# Nanobody design against Salmonella YbjQ

The target was the UPF0145 protein YbjQ from Salmonella enteritidis PT4.

Target sequence: MQFSTTPTLEGQSIVEYCGVVTGEAILGANIFRDFFAGIRDIVGGRSGAYEKELRKAREIAFQELGEQAKALGADAVVGIDIDYETVGKDGSMLMVSVSGTAVKTRR

Starting nanobody, numbered sequentially along the chain: QVQLVESGGGLVQAGGSLRLSCAASGFTVSRNIMGWYRQAPGKQRELVAAISLADSTGYADFVEGRFTISRGNAKNTVYLQMNSLSVEDTAVYYCATKVVSRGRPPELYWGQGTQVTVSS

The predicted pose of the binder on its target:
Amino acid sequence: MQFSTTPTLEGQSIVEYCGVVTGEAILGANIFRDFFAGIRDIVGGRSGAYEKELRKAREIAFQELGEQAKALGADAVVGIDIDYETVGKDGSMLMVSVSGTAVKTRR
Amino acid sequence: QVQLVESGGGLVQAGGSLRLSCAASGFTVSRNIMGWYRQAPGKQRELVAAISLADSTGYADFVEGRFTISRGNAKNTVYLQMNSLSVEDTAVYYCATKVVSRGRPPELYWGQGTQVTVSS
């Protein structure tokens, strides 16, 4: 599965728009606050712990994006957007969200 | 459809051990933060243990090093190994997660719970 933030792929033609696809992963949640309260403070001390969680969340989001695209019979996902957001009451959850357009291509 | 099914509870003497299992369906355990909660009669549900996306673990103070949360990703299952059990550990134990769908707020999912009873 080929991923791109651009709306097109150089050297390939889009022959079918298969649909909008998404992927998400929750990095932190209020229900776990007491156990992970220091994750952001540790990363503020420049440890790699928070960066590991971000990388894993992004990896999961893209895996889910690719699985949706594959289920639609797509060759690529174009126009990808990556968002990092706080969600839930009082901004209690950090989420990585990715979206894009699943397409079939021809070289 | 998200489902969580706890098992492995039962009656155990103080000082004994139990291993709780949480079989998940409708989502992937390795892609979500997972936690264990417990609720004793007349008390509020309280967080026992949690495991992050990158497998960092956390425990409530009352655990005192006696419990271990882990994932069995091949079986889509979360475990809670409980050692050195005491009467104060008597409760219904619940597996929990939050799962988000595009365009919907995150939703907290619980299992039906498994009873742990510790006798002196």
């Amino acid at each position: 599965m080929q991923f791109s933030t651009t709306p097109t792929l150089e050297g390939q033609s889009i022959v079918e728009y298969c649909g909008v696809v998404t992927g998400e992963a929750i990095l932190g949640a209020n229900i776990f606050r007491d156990f992970f309260a220091g994750i952001r403070d540790i990363v503020g001390g420049r440890s790699g712990a928070y960066e590991k969680e971000l990388r894993k969340a992004r990896e999961i989001a893209f895996q889910e994006l690719g699985e949706q695209a594959k289920a639609l019979g797509a060759d690529a996902v174009v126009g990808i957007d990556i968002d990092y957001e706080t969600v839930g009451k009082d901004g209690s959850m950090l989420m990585v969200s990715v979206s894009g357009t699943a397409v079939k291509t021809r070289r | 459809q998200v489902q969580l099914v706890e098992s492995g509870g039962g009656l155990v003497q103080a000082g004994g051990s139990l291993r709780l299992s949480c079989a998940a369906s409708g989502f992937t355990v390795s892609r979500n933060i997972m936690g264990w909660y417990r609720q004793a009669p007349g008390k509020q549900r309280e967080l026992v243990a949690a495991i992050s996306l990158a497998d960092s673990t956390g425990y409530a103070d009352f655990v005192e090093g006696r419990f271990t949360i882990s994932r069995g990703n091949a079986k889509n299952t979360v475990y809670l190994q409980m050692n050195s059990l005491s009467v104060e550990d008597t409760a219904v134990y619940y597996c929990a997660t939050k799962v988000v769908s595009r365009g919907r707020p995150p939703e907290l999912y619980w299992g039906q719970g498994t009873q742990v009873t510790v006798s002196s």

Every structure and binding outcome here was computed rather than measured.

## K98A+V100L

The first mutant changed CDR3, where K98 had rested against target M93, and V100 against target E24, I26 and M95. Modelled against the target, it showed a slight gain in affinity and became the incumbent.

A98 still met M93, while L100 kept only E24. Elsewhere, binder R31 gained a salt bridge to target E64, and binder L53 reached target L27. Lysine's length and charge seemed unnecessary beside methionine, though neither swap was tested alone.

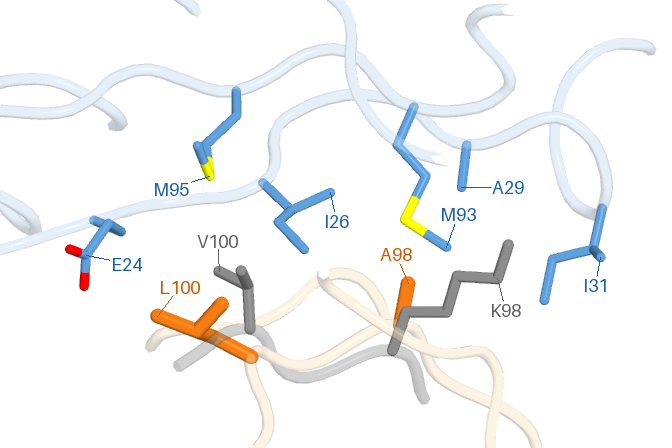
K98A+V100L near target E24, I26, M93 and M95, with old side chains gray, new ones orange and target residues blue. Throughout, dashed lines are the polar contacts of just the one model drawn; some don't hold up in repeat predictions, and the text doesn't count them.

## R31Y+L100V

In CDR1, R31 had lain against target I60 and formed salt bridges with E64 and E67, while binder L100 had touched target E24. Predicted affinity stood about level with that of the incumbent, which was kept.

Y31 retained I60 and traded the salt bridges for a hydrogen bond to target Q63. V100 regained target I26, and several contacts shifted around target F32, F35 and F36. These changes may have offset the lost charge pairing.

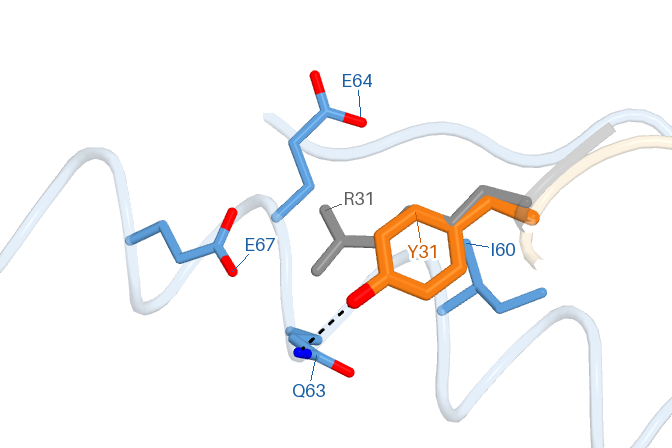
R31Y beside target I60, Q63, E64 and E67.

## V29I+R31Y

The same salt-bridging arginine was swapped along with binder V29, which had no steady target contact. The modelled interface became weaker.

I29 made no lasting contact either. Y31 lay against target I60 and E64 and hydrogen-bonded to Q63, while binder S56 lost its hydrogen bond to target E53. Removing a positive charge from beside the glutamates was a plausible cost, but an indirect effect of V29I could not be excluded.

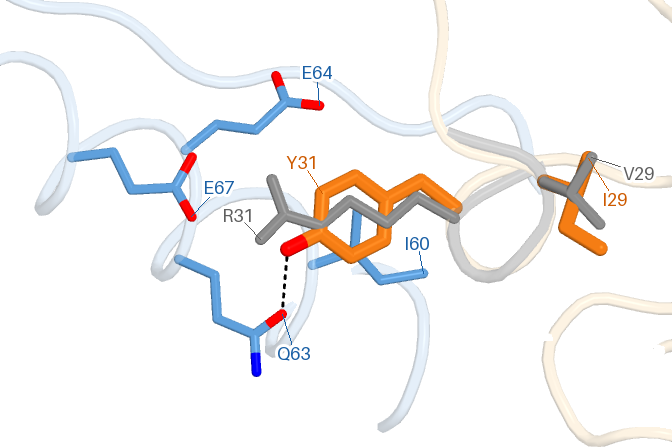
V29I+R31Y, with target I60, Q63, E64 and E67.

## M34E+E107F

M34 in CDR1 had only grazed target F32, as E107 in CDR3 had target M93. The pair was predicted to leave complex formation essentially unaffected and was not kept.

Both new side chains stayed marginal. Binder I33 and Y37 gained contacts, while binder L47 lost target F32 and F35. The swapped positions probably lay too far toward the edge for their chemistry to count for much.

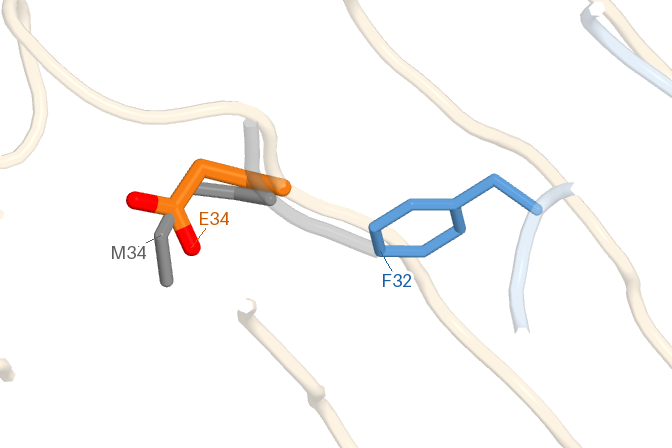
M34E near target F32.

## V99Y

V99 in CDR3 had made only glancing contact with target I26. The mutant showed no real change in computed affinity, so the incumbent stayed.

Tyrosine engaged I26 no more than valine had, and small gains and losses appeared elsewhere. The larger ring apparently found no extra surface to cover.

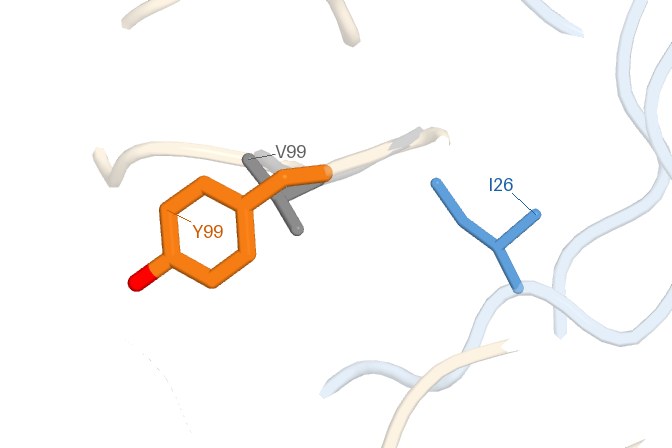
V99Y near target I26.

## A54K+T97S

A54 in CDR2 had sat against target K52 and E53, with a backbone hydrogen bond to E53. Binder T97 had just brushed target I31 and F32. Predicted affinity fell far below that of the incumbent.

The nanobody could no longer be placed reliably, so its contacts could not be read. A long, positive lysine may have crowded the helix and repelled target K52, although T97S could have contributed.

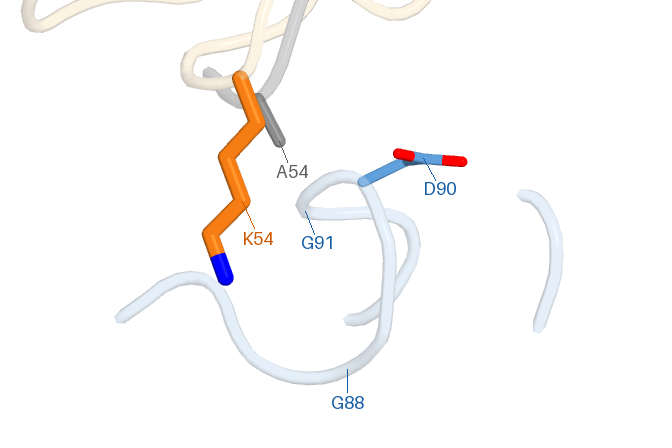
A54K with target G88, D90 and G91, the old binder laid onto the new pose.

## S56N+L108I

S56 in CDR2 had hydrogen-bonded to target E53, and L108 in CDR3 had leaned on target I31 and M93. Under these swaps the predicted interface became stronger, and the mutant took over as incumbent.

N56 and I108 kept the same partners, and binder P106 lost target I26, so the contacts did not explain the gain. The amide may have reached E53 at a better angle, or isoleucine may have fitted its hydrophobic neighbours more closely.

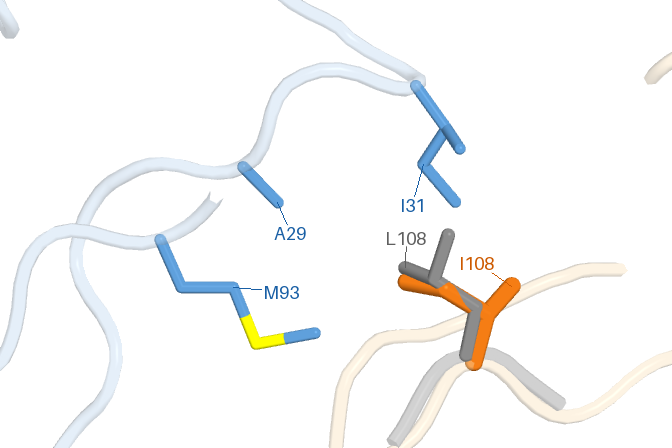
L108I among target A29, I31 and M93.

## D55G

D55 in CDR2 had no persistent partner on the target. Its swap to glycine was predicted to leave complex formation about as it was, and aspartate stayed.

G55 also found no partner, while target F36 gained contact with binder I33 and lost it with binder A50. The acidic side chain seemed to contribute little.

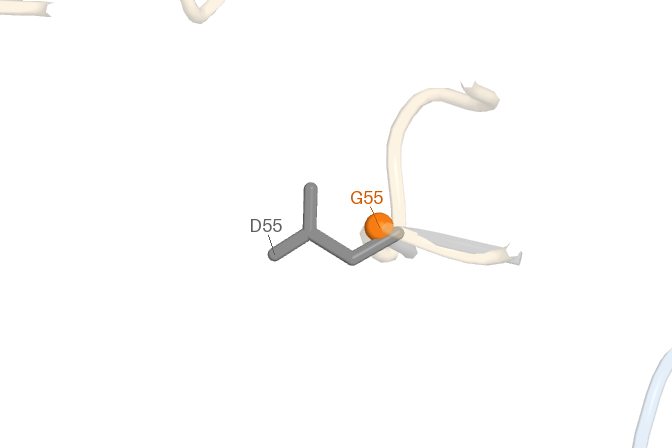
D55G, with no target residue close enough to draw.

## L53I+E107D

L53 in CDR2 had nestled among target L27, K56, A57 and I60, its backbone hydrogen-bonded to target E53. Binder E107 had skimmed target M93. Modelled against the target, this mutant showed a large loss in affinity.

No dependable binding arrangement emerged. Since position 107 had earlier accepted phenylalanine, L53I was the likelier cause, though it was not isolated. Isoleucine branches nearer the backbone than leucine and may have fitted poorly between the target's strand and helix.

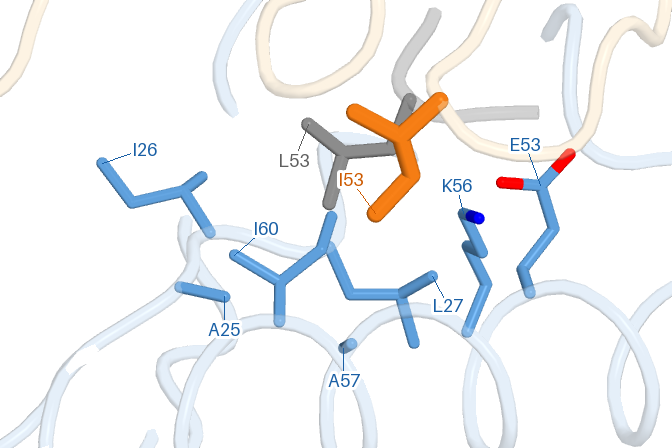
L53I among target L27, E53, K56, A57 and I60.

## N32Y+N56G

N32 in CDR1 had made no regular contact, whereas binder N56 had hydrogen-bonded to target E53. Expected affinity stood below that of the incumbent.

G56 lost that bond, and Y32 only grazed target E64. New CDR3 contacts, including a hydrogen bond from R102 to target Q68, did not compensate. The missing bond to E53 was the simplest explanation, although N32Y may have shared the cost.

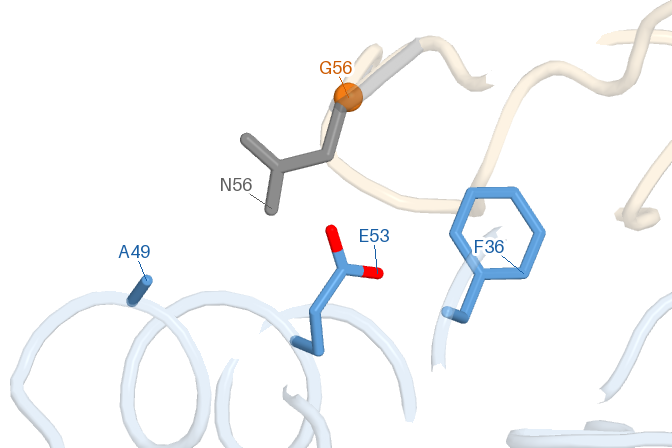
N56G near target F36, A49 and E53.

## R31Y+A54S

In the incumbent, R31 had touched target I60 and E64 and formed a salt bridge with E67, while A54 had rested on target K52 and E53. With both swapped, the computed interface became weaker.

Y31 replaced the salt bridge with a hydrogen bond. S54 added a hydrogen bond to target E53, but binder N56 lost its own. Neutral tyrosine may have been a poorer partner for the acidic patch, or the rearrangement around E53 may have hurt.

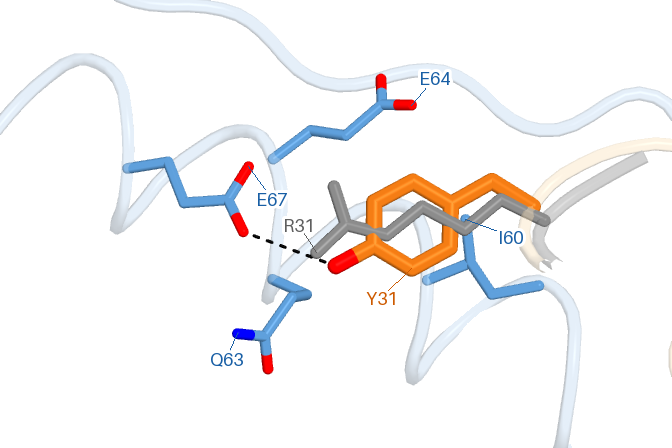
R31Y facing target I60, Q63, E64 and E67.

## A54S

This mutant changed only binder A54, the neighbour of target K52 and E53. It was predicted to leave complex formation largely unaffected and was not carried forward.

S54 kept the backbone bond and added a side-chain bond to E53, and this time binder N56 kept its bond too. The hydroxyl may merely have repaid the cost of shedding water. The result pointed to R31Y, alone or in combination with serine, as the source of the preceding loss.

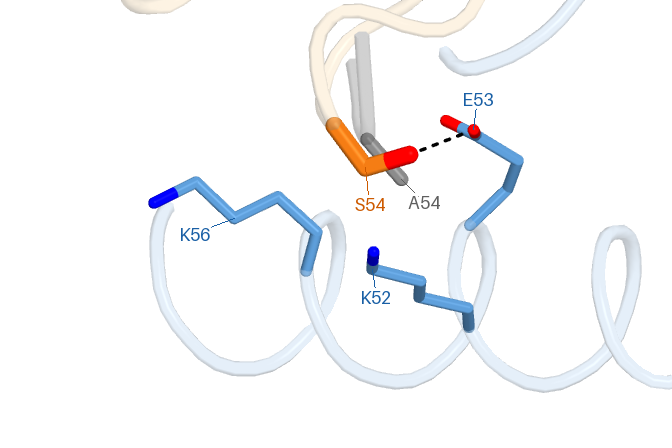
A54S beside target K52, E53 and K56.

## L53D+G58Y

Binder L53 had occupied the site lined by target L27, K56, A57 and I60. G58, also in CDR2, had scarcely reached target F35 and F36. The mutant showed a large loss in predicted affinity.

Its position on the target was too uncertain to interpret. Aspartate would have put a charge into a largely nonpolar site, and tyrosine might have collided with the phenylalanines. Either could have accounted for the result.

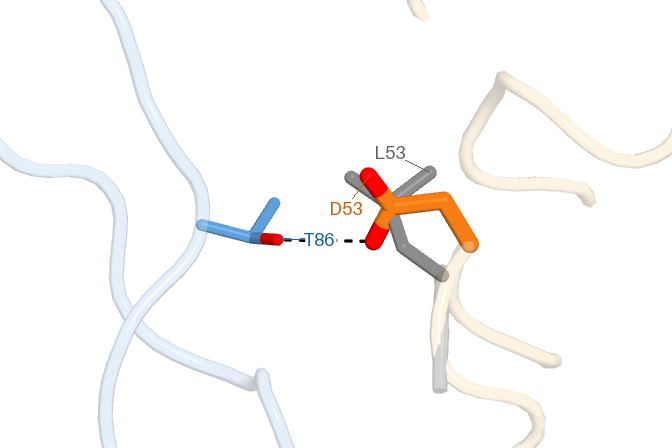
L53D with target T86, the old binder laid onto the new pose.

## V99T

Binder V99, still at the fringe of target I26, was swapped for a polar residue of similar shape. Predicted affinity rose above that of the incumbent, and V99T was carried forward.

T99 itself hardly met I26, but binder L100 now reached target I26 and M95, and binder P106 regained I26. The benefit therefore looked indirect. Threonine may have settled CDR3 against the target's strands in a way that neither valine nor tyrosine did.

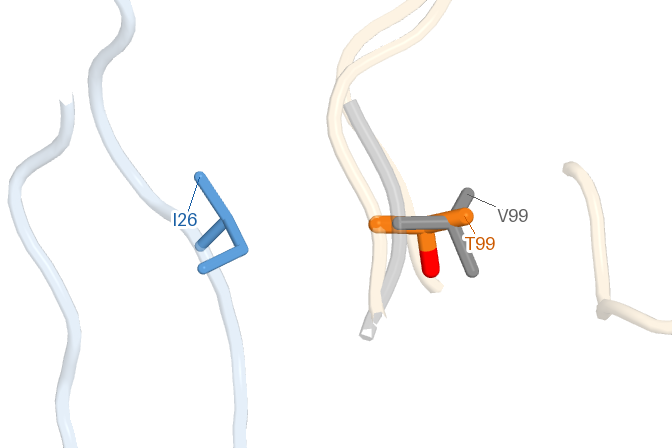
V99T near target I26.

## N56S+I108L

These swaps restored the starting residues where binder N56 had bonded to target E53 and binder I108 had touched target I31 and M93. The modelled interface became weaker, and the incumbent stayed.

L108 kept the same partners, but S56 made no hydrogen bond to E53, and binder I33 lost target L27. Serine had made that bond in earlier designs, so asparagine may simply have held it more reliably. The two swaps again moved together, leaving their shares unresolved.

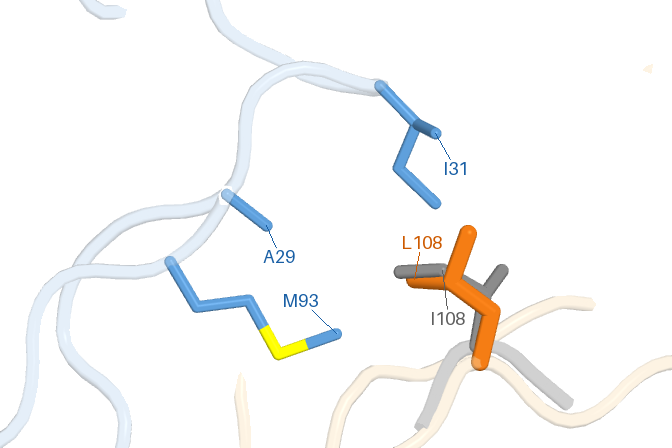
I108L among target A29, I31 and M93.

## S56N+K98A+V99T+V100L+L108I

The best design carried these five swaps. It was predicted to bind far better than the starting nanobody, and its interface was modelled with confidence.

Final sequence: QVQLVESGGGLVQAGGSLRLSCAASGFTVSRNIMGWYRQAPGKQRELVAAISLADNTGYADFVEGRFTISRGNAKNTVYLQMNSLSVEDTAVYYCATATLSRGRPPEIYWGQGTQVTVSS

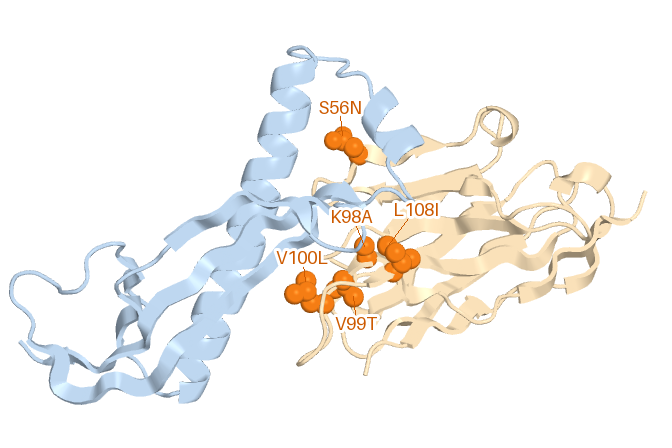
The whole final complex, with the target pale blue, the binder pale orange and side chains that differ from the start as orange spheres.

## What YbjQ wanted from a binder

At the target helix, the predictions favored leucine at binder 53, against target L27, K56, A57 and I60, and a small residue, alanine or serine, at binder 54. Target E53 was the polar hub, taking hydrogen bonds from binder S52, N56 and the CDR2 backbone. Arginine at binder 31 suited target E64 and E67, and no mutant with tyrosine there came out ahead.

The target's hydrophobic stretch of I31, F32, F35 and F36 was covered by binder I33, Y37, L47 and A50. These were never swapped, so only their modelled contacts supported keeping them.

In CDR3, the predictions favored nonpolar A98, L100, P106 and I108 over target I26, I31, V87, M93 and M95, with threonine at binder 99 apparently supporting the loop. Only V99T earned its place alone, as the other retained swaps came in pairs.

Swaps at binder 34, 55 and 107 made little predicted difference. The predictions argued most strongly against mutants with a beta-branched or charged residue at binder 53, a long positive side chain at 54 or a bulky ring at 58, though each was tested alongside another swap.